Client: The target is a DUF4250 domain-containing protein from Eubacteriales, with this sequence: MIQRRFIMYQNIPNDPVMLLSFVNTQLRDYFTTLDLFCENFNVDRSELEEKLKSIDYEYNAATNQFV

The starting minibinder is: SKEEQERREKKYAKKLKAFKILVKKLLEIKDKIDKEEFLRLAGYALKEISHTLSDLLHEPKTEKNIQIYKEAKELKKELEKAQ

Structure prediction before any mutation:
Amino acid sequence: MIQRRFIMYQNIPNDPVMLLSFVNTQLRDYFTTLDLFCENFNVDRSELEEKLKSIDYEYNAATNQFV
Amino acid sequence: SKEEQERREKKYAKKLKAFKILVKKLLEIKDKIDKEEFLRLAGYALKEISHTLSDLLHEPKTEKNIQIYKEAKELKKELEKAQ
Repeated sequence: MIQRRFIMYQNIPNDPVMLLSFVNTQLRDYFTTLDLFCENFNVDRSELEEKLKSIDYEYNAATNQFV
Repeated sequence: SKEEQERREKKYAKKLKAFKILVKKLLEIKDKIDKEEFLRLAGYALKEISHTLSDLLHEPKTEKNIQIYKEAKELKKELEKAQ
């Protein structure tokens, strides 16, 4: 039986717009910094930022959101 | 200030544009993925739309902010109906 925590960490959307919605929700509700989000989901921060930059979104540390 | 209000209005307009794309993409894949996966992805989208609606309630009631609110609320209802 797959543990709930294990499943949650493996279900990151691949589509940039869906990824944006997921990441911003997690930053708003659960992670005070982008580094903490990336560590929790084992995500390369540079790759994440590049993918969201392709849809004109950049990380704003003051708001802890991609804007 | 006027500049700050214009900046926030541009931010909300950009969010609305992203929500339109997001909802369209979710509805396009709804019948192509497991129902549980759709509900999970739709849930993230609904959270982001709801946070934006809540933020807009604390903004001045300009014509632009009112229109963005109405359109985002319609997107939320459309996505909720698809669940």

Consultant: All structures and binding effects here are computed rather than measured, so they may be mistaken.

Client: Trial 1 changes L to I at position 22 and Y to M at position 44. What happens?

Consultant: L22, in the binder's first helix, rests against target V17 and M18. Y44, in the second, contacts target F22 and makes backbone hydrogen bonds with S21 and T25. Predicted binding is much weaker, with no reliable bound structure. Losing the aromatic ring or branching the side chain at 22 could spoil the fit, but the effects cannot be separated. The starting design remains the parent, the best so far, on which the next trial builds.

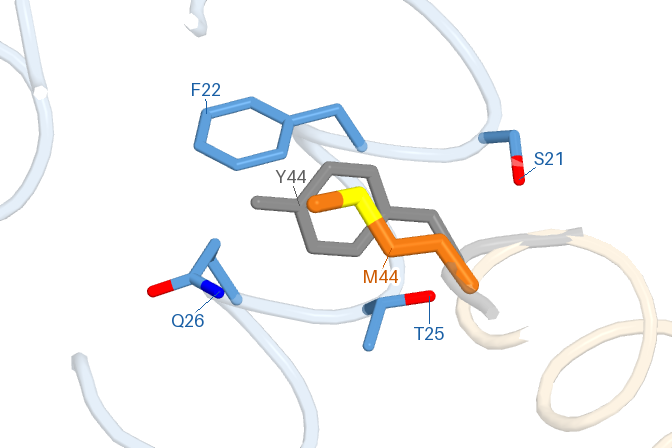
Y to M at position 44 near target S21, F22, T25 and Q26, with the old side chain gray, the new one orange and target residues blue. Only one of the repeated predictions is pictured each time, with dashes for its possible hydrogen bonds; the discussion ignores those that don't recur across predictions.

Client: Trial 2 has K to R at position 15 and H to Y at position 51.

Consultant: Binder K15 sits near the like charge of target R28, while H51 packs and hydrogen-bonds with that same arginine. Predicted affinity increases greatly. Y51 lies against R28 and D29 and hydrogen-bonds to D29, while R15 grazes target Y57 and V67. The tyrosine's longer reach may help, as may relief of the repulsion, though neither mutation is tested alone. Both carry forward.

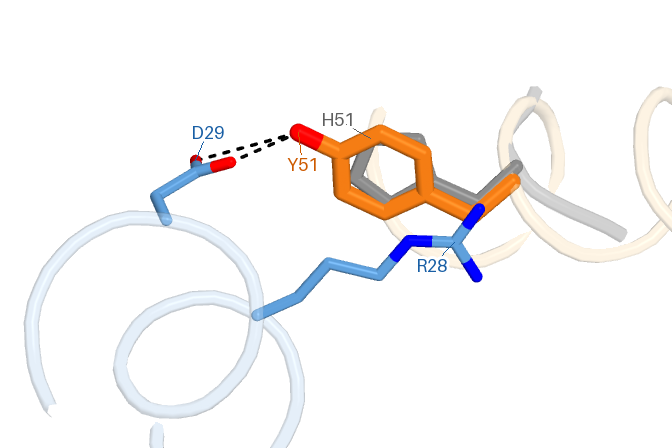
H to Y at position 51, with target R28 and D29.

Client: What about trial 3, R to F at position 40?

Consultant: R40, in the second helix, touches target N11 and hydrogen-bonds to its backbone. With phenylalanine, predicted binding is stronger. The ring contacts target I7, N11, P13 and F22, and binder I29 and I33 now meet target F6. This mostly nonpolar patch probably suits a ring better than a charge. F40 joins the parent.

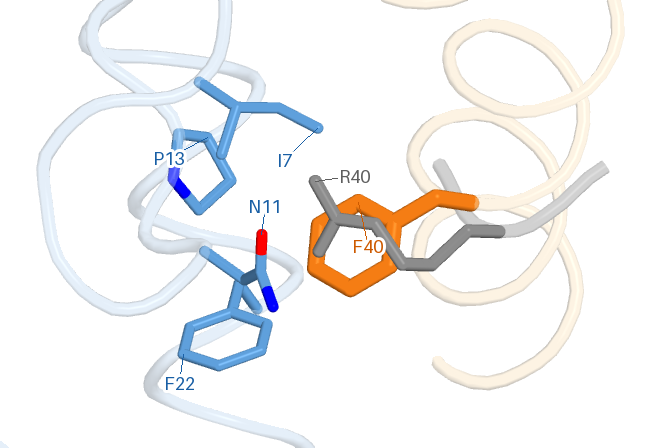
R to F at position 40, among target I7, N11, P13 and F22.

Client: Trial 4 changes L to E at position 22.

Consultant: The leucine packs against target V17 and M18. The mutation brings a large increase in predicted affinity. Glutamate keeps those contacts and adds a hydrogen bond to target S21. Binder R15 also settles against L20 and bonds with S21 and Y57, although binder E48 loses hydrogen bonds to S21 and N24. The site seems to favor a nonpolar stem ending in a hydrogen-bond acceptor. E22 is kept.

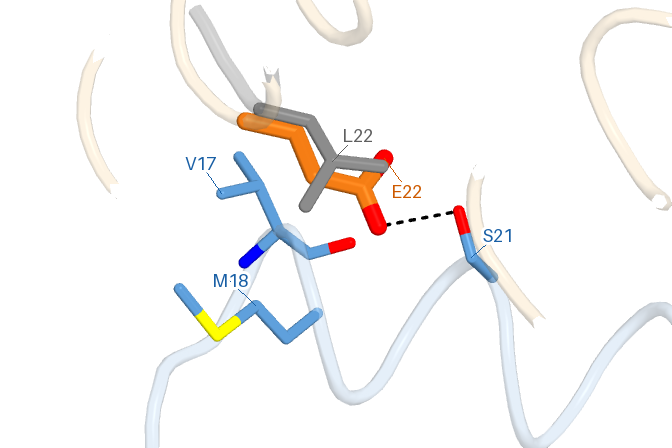
L to E at position 22, with target V17, M18 and S21.

Client: And E to Q at position 36, in trial 5?

Consultant: E36, in the second helix, has no lasting contact with the target in this parent. Predicted binding is essentially unchanged. Glutamine finds no steady partner either, so the negative charge appears to matter little. The parent keeps E36.

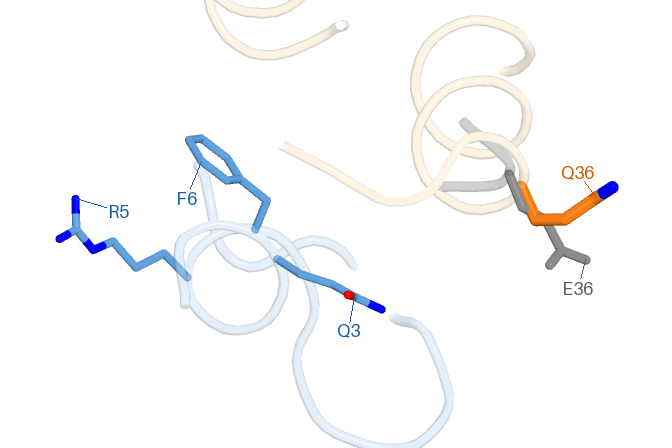
E to Q at position 36, with target Q3, R5 and F6.

Client: Trial 6 puts E to R at position 36.

Consultant: This replaces the same unengaged glutamate, and predicted affinity stays about level. Arginine also makes no persistent contact, which probably explains why reversing the charge has so little effect. It is not adopted.

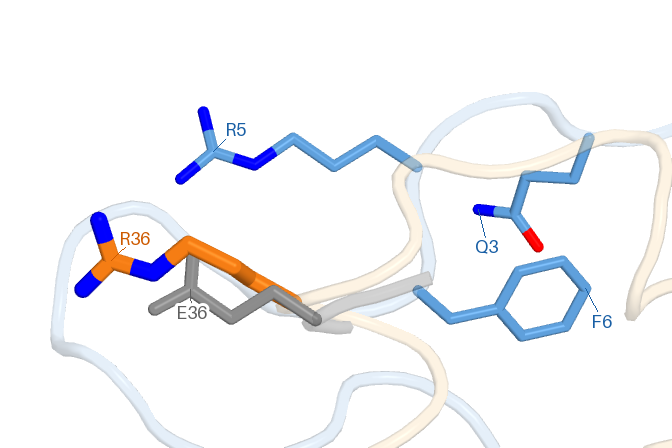
E to R at position 36, with target Q3, R5 and F6.

Client: Trial 7 combines K to Y at position 14 with E to R at position 48.

Consultant: Binder K14 lies against target D56 and Y57, with a salt bridge to D56 and hydrogen bonds involving the backbone. E48 contacts target S21 and N24 and hydrogen-bonds to T25. Predicted affinity decreases sharply, and the complex has no dependable pose. Tyrosine cannot make the salt bridge, and arginine cannot accept hydrogen bonds as glutamate does. Either loss could be responsible, and both mutations are dropped.

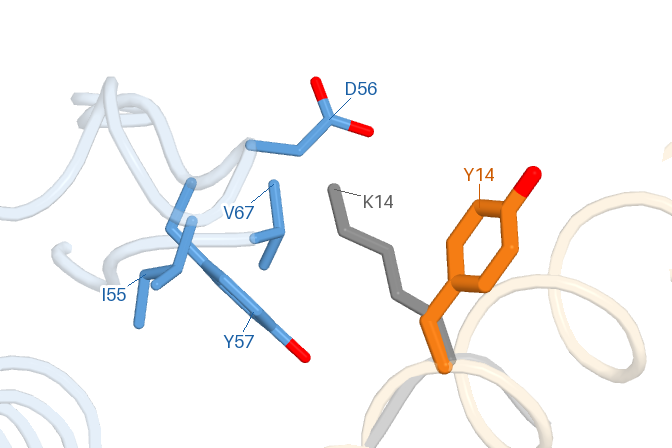
K to Y at position 14, overlaid on the parent's pose, with target I55, D56, Y57 and V67.

Client: In trial 8, it is K to E at position 11 and R to A at position 15.

Consultant: Binder K11 only brushes target V67. R15 contacts target L20 and Y57, hydrogen-bonds to S21 and has a backbone hydrogen bond with Y57. Predicted binding is far weaker, with no trustworthy placement of the binder. Alanine removes a polar side chain, and E11 adds negative charge that may sit poorly near target D56, but the cause is unresolved. The parent stands.

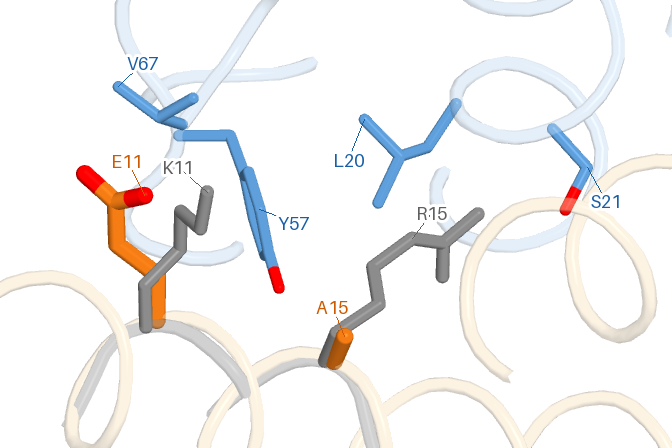
R to A at position 15 and K to E at position 11, overlaid on the parent's pose, with target L20, S21, Y57 and V67.

Client: How does trial 9 go, with L to E at position 41?

Consultant: L41, in the second helix, packs against target P13 and M18. This mutation alone causes a large decrease in predicted affinity, and no convincing complex emerges. Burying a charge against those nonpolar residues is probably costly, with no evident partner such as E22 finds in S21. L41 stays.

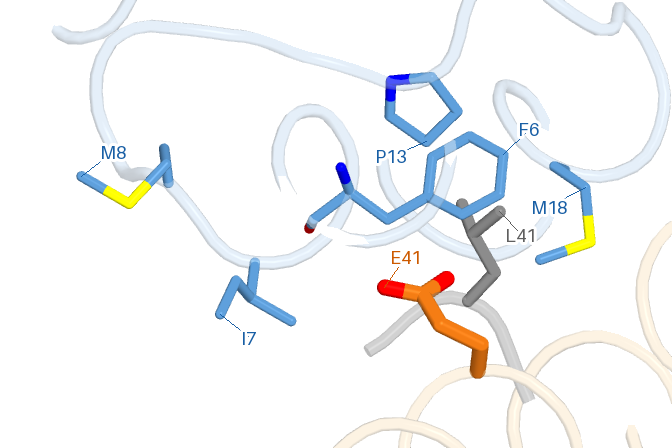
L to E at position 41, with target F6, I7, M8, P13 and M18.

Client: Trial 10 is E to P at position 36.

Consultant: The parent's E36 holds nothing steadily on the target. With proline, predicted binding is much the same. P36 remains unengaged, while binder L41 picks up target F6 and Y44 picks up S21. Proline often disrupts helices, but this position may be close enough to the helix's start to tolerate it. The parent is unchanged.

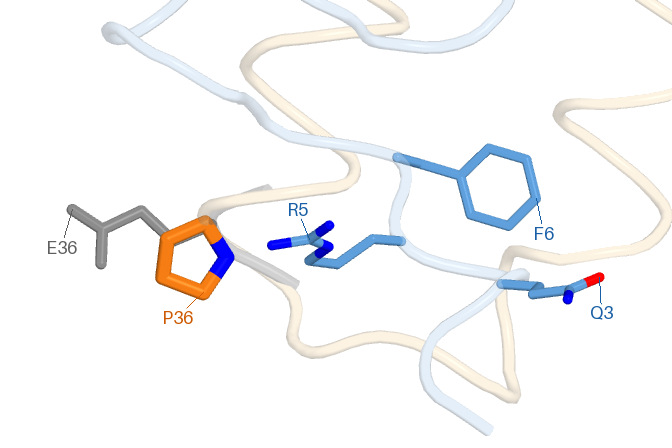
E to P at position 36, with target Q3, R5 and F6.

Client: Trial 11 changes R to D at position 15.

Consultant: R15 leans on target L20 and Y57 and bonds with S21 and Y57. Predicted affinity hardly moves. The aspartate gives up L20 and S21, but keeps the backbone hydrogen bond with Y57 and adds another to that residue. Binder A18 also gains contact with Y57, and E48 with T25. These gains may offset the losses, so positive charge seems unnecessary here. The parent retains R15.

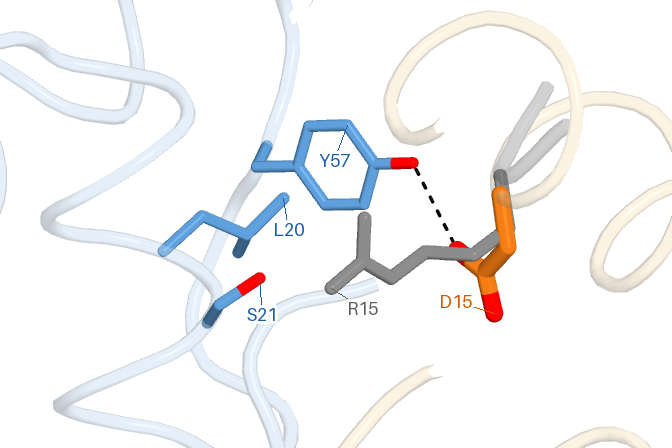
R to D at position 15, with target L20, S21 and Y57.

Client: Trial 12 pairs F to I at position 40 with Y to K at position 44.

Consultant: F40 rests on target P13 and F22. Y44 packs against target F22 and T25 and hydrogen-bonds to Q26. Predicted binding becomes much weaker, and the binder's position is uncertain. Removing both rings probably strips the cover from target F22, though their separate contributions are unknown. Neither mutation is kept.

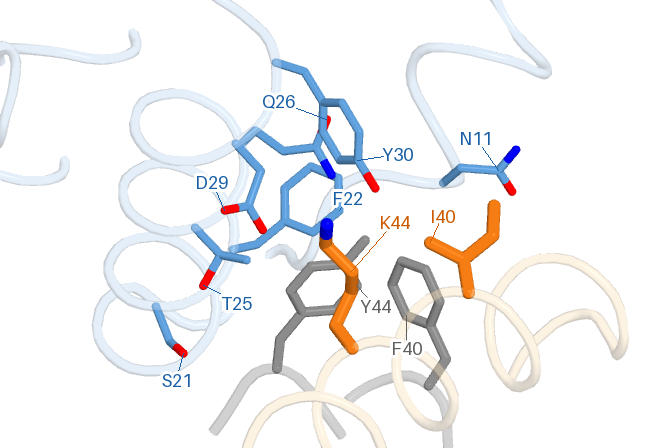
Y to K at position 44 and F to I at position 40, with target N11, S21, F22, T25, Q26, D29 and Y30.

Client: What about E to L at position 22 and A to F at position 45, in trial 13?

Consultant: Binder E22 contacts target V17 and M18 and bonds to S21, which A45 touches lightly. There is a steep decrease in predicted affinity, without a credible pose. Leucine undoes the gain of trial 4, and phenylalanine may also be too bulky so near S21. The parent stays as it is.

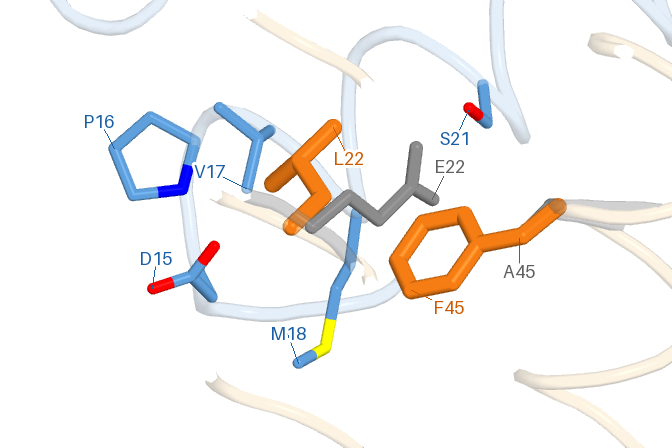
E to L at position 22 and A to F at position 45, overlaid on the parent's pose, with target D15, P16, V17, M18 and S21.

Client: Trial 14 makes K to S at position 14 and K to N at position 25.

Consultant: These first-helix lysines form salt bridges, K14 with target D56 and K25 with target D15. Predicted binding is far weaker, and no bound arrangement can be trusted. Short, neutral side chains cannot replace those charge pairs, which is the likely reason, although one may matter more than the other. Both lysines remain.

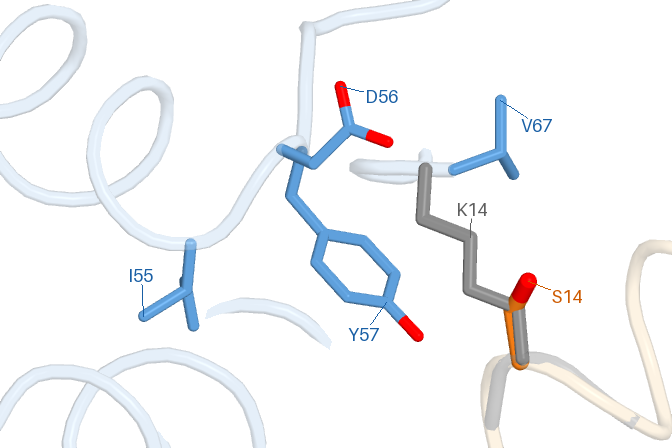
K to S at position 14, overlaid on the parent's pose, with target I55, D56, Y57 and V67.

Client: Trial 15 changes L to I at position 26.

Consultant: L26, in the first helix, sits against target M18. Predicted affinity shows no real change. Isoleucine keeps that contact, suggesting that either nonpolar shape serves. A salt bridge between binder D55 and target R28 disappears without an apparent cost. L26 is retained.

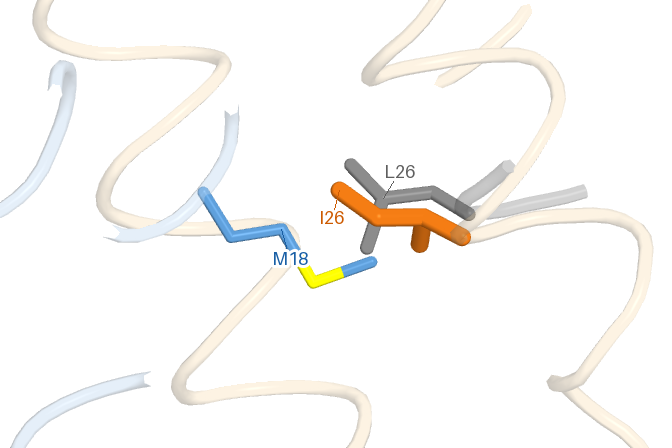
L to I at position 26, beside target M18.

Client: And trial 16, E to F at position 22?

Consultant: The glutamate packs against target V17 and M18 and hydrogen-bonds to S21. Predicted binding is much weaker. The ring touches all of these but cannot make the hydrogen bond. Binder R15 loses its L20 contact and its bonds with S21 and Y57, and ends up near the like charge of target R28. E48 regains bonds to S21 and N24, largely reversing the rearrangement of trial 4. As with leucine, nonpolar contact alone seems a poor substitute for glutamate's polar tip. E22 stays.

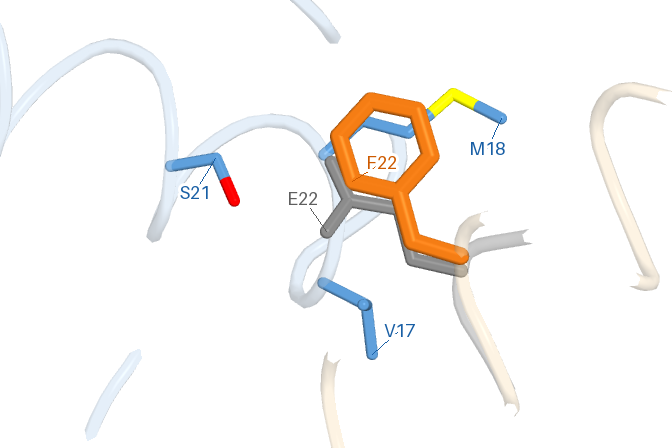
E to F at position 22, with target V17, M18 and S21.

Client: Which design is best overall?

Consultant: The one from trial 4, carrying K to R at position 15, L to E at position 22, R to F at position 40 and H to Y at position 51. Its predicted binding is much stronger than the starting design's, and its interface is modelled with confidence.

Its sequence is: SKEEQERREKKYAKRLKAFKIEVKKLLEIKDKIDKEEFLFLAGYALKEISYTLSDLLHEPKTEKNIQIYKEAKELKKELEKAQ

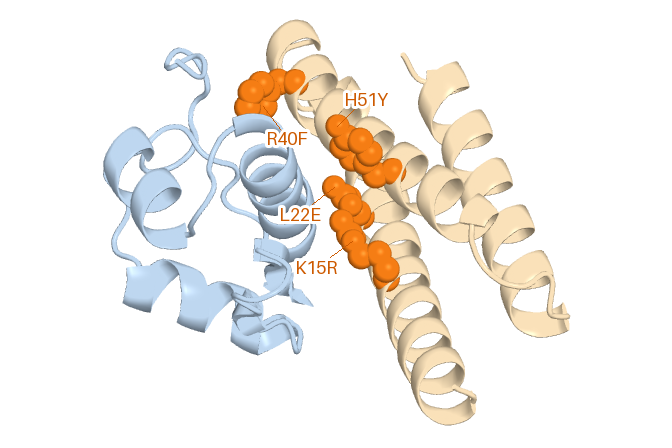
The final complex, with the target pale blue, the binder pale orange and side chains that differ from the start as orange spheres.

Client: So what does this target want from a binder?

Consultant: The predictions favor nonpolar packing bordered by matched polar groups. Binder I21, L26 and L41 cover target V17, M18 and P13, while rings at 40 and 44 cover target F22. The clearest gains from single mutations are phenylalanine at 40 and glutamate at 22, which combines packing with a hydrogen bond to target S21.

Around these, the predictions favor lysines at 14 and 25 for target D56 and D15, glutamate at 48 for T25, and tyrosine at 51 for R28 and D29, though that evidence, like the evidence for 44, comes from paired mutations. Binder K47 also pairs with target D29. Position 15 accepts arginine or aspartate, 26 takes leucine or isoleucine, and 36 tolerates every substitution tried.

The predictions argue against glutamate at 41 and purely nonpolar side chains at 22. Less certainly, they also disfavor bulk at 45 and removing the lysine pair or the rings at 40 and 44.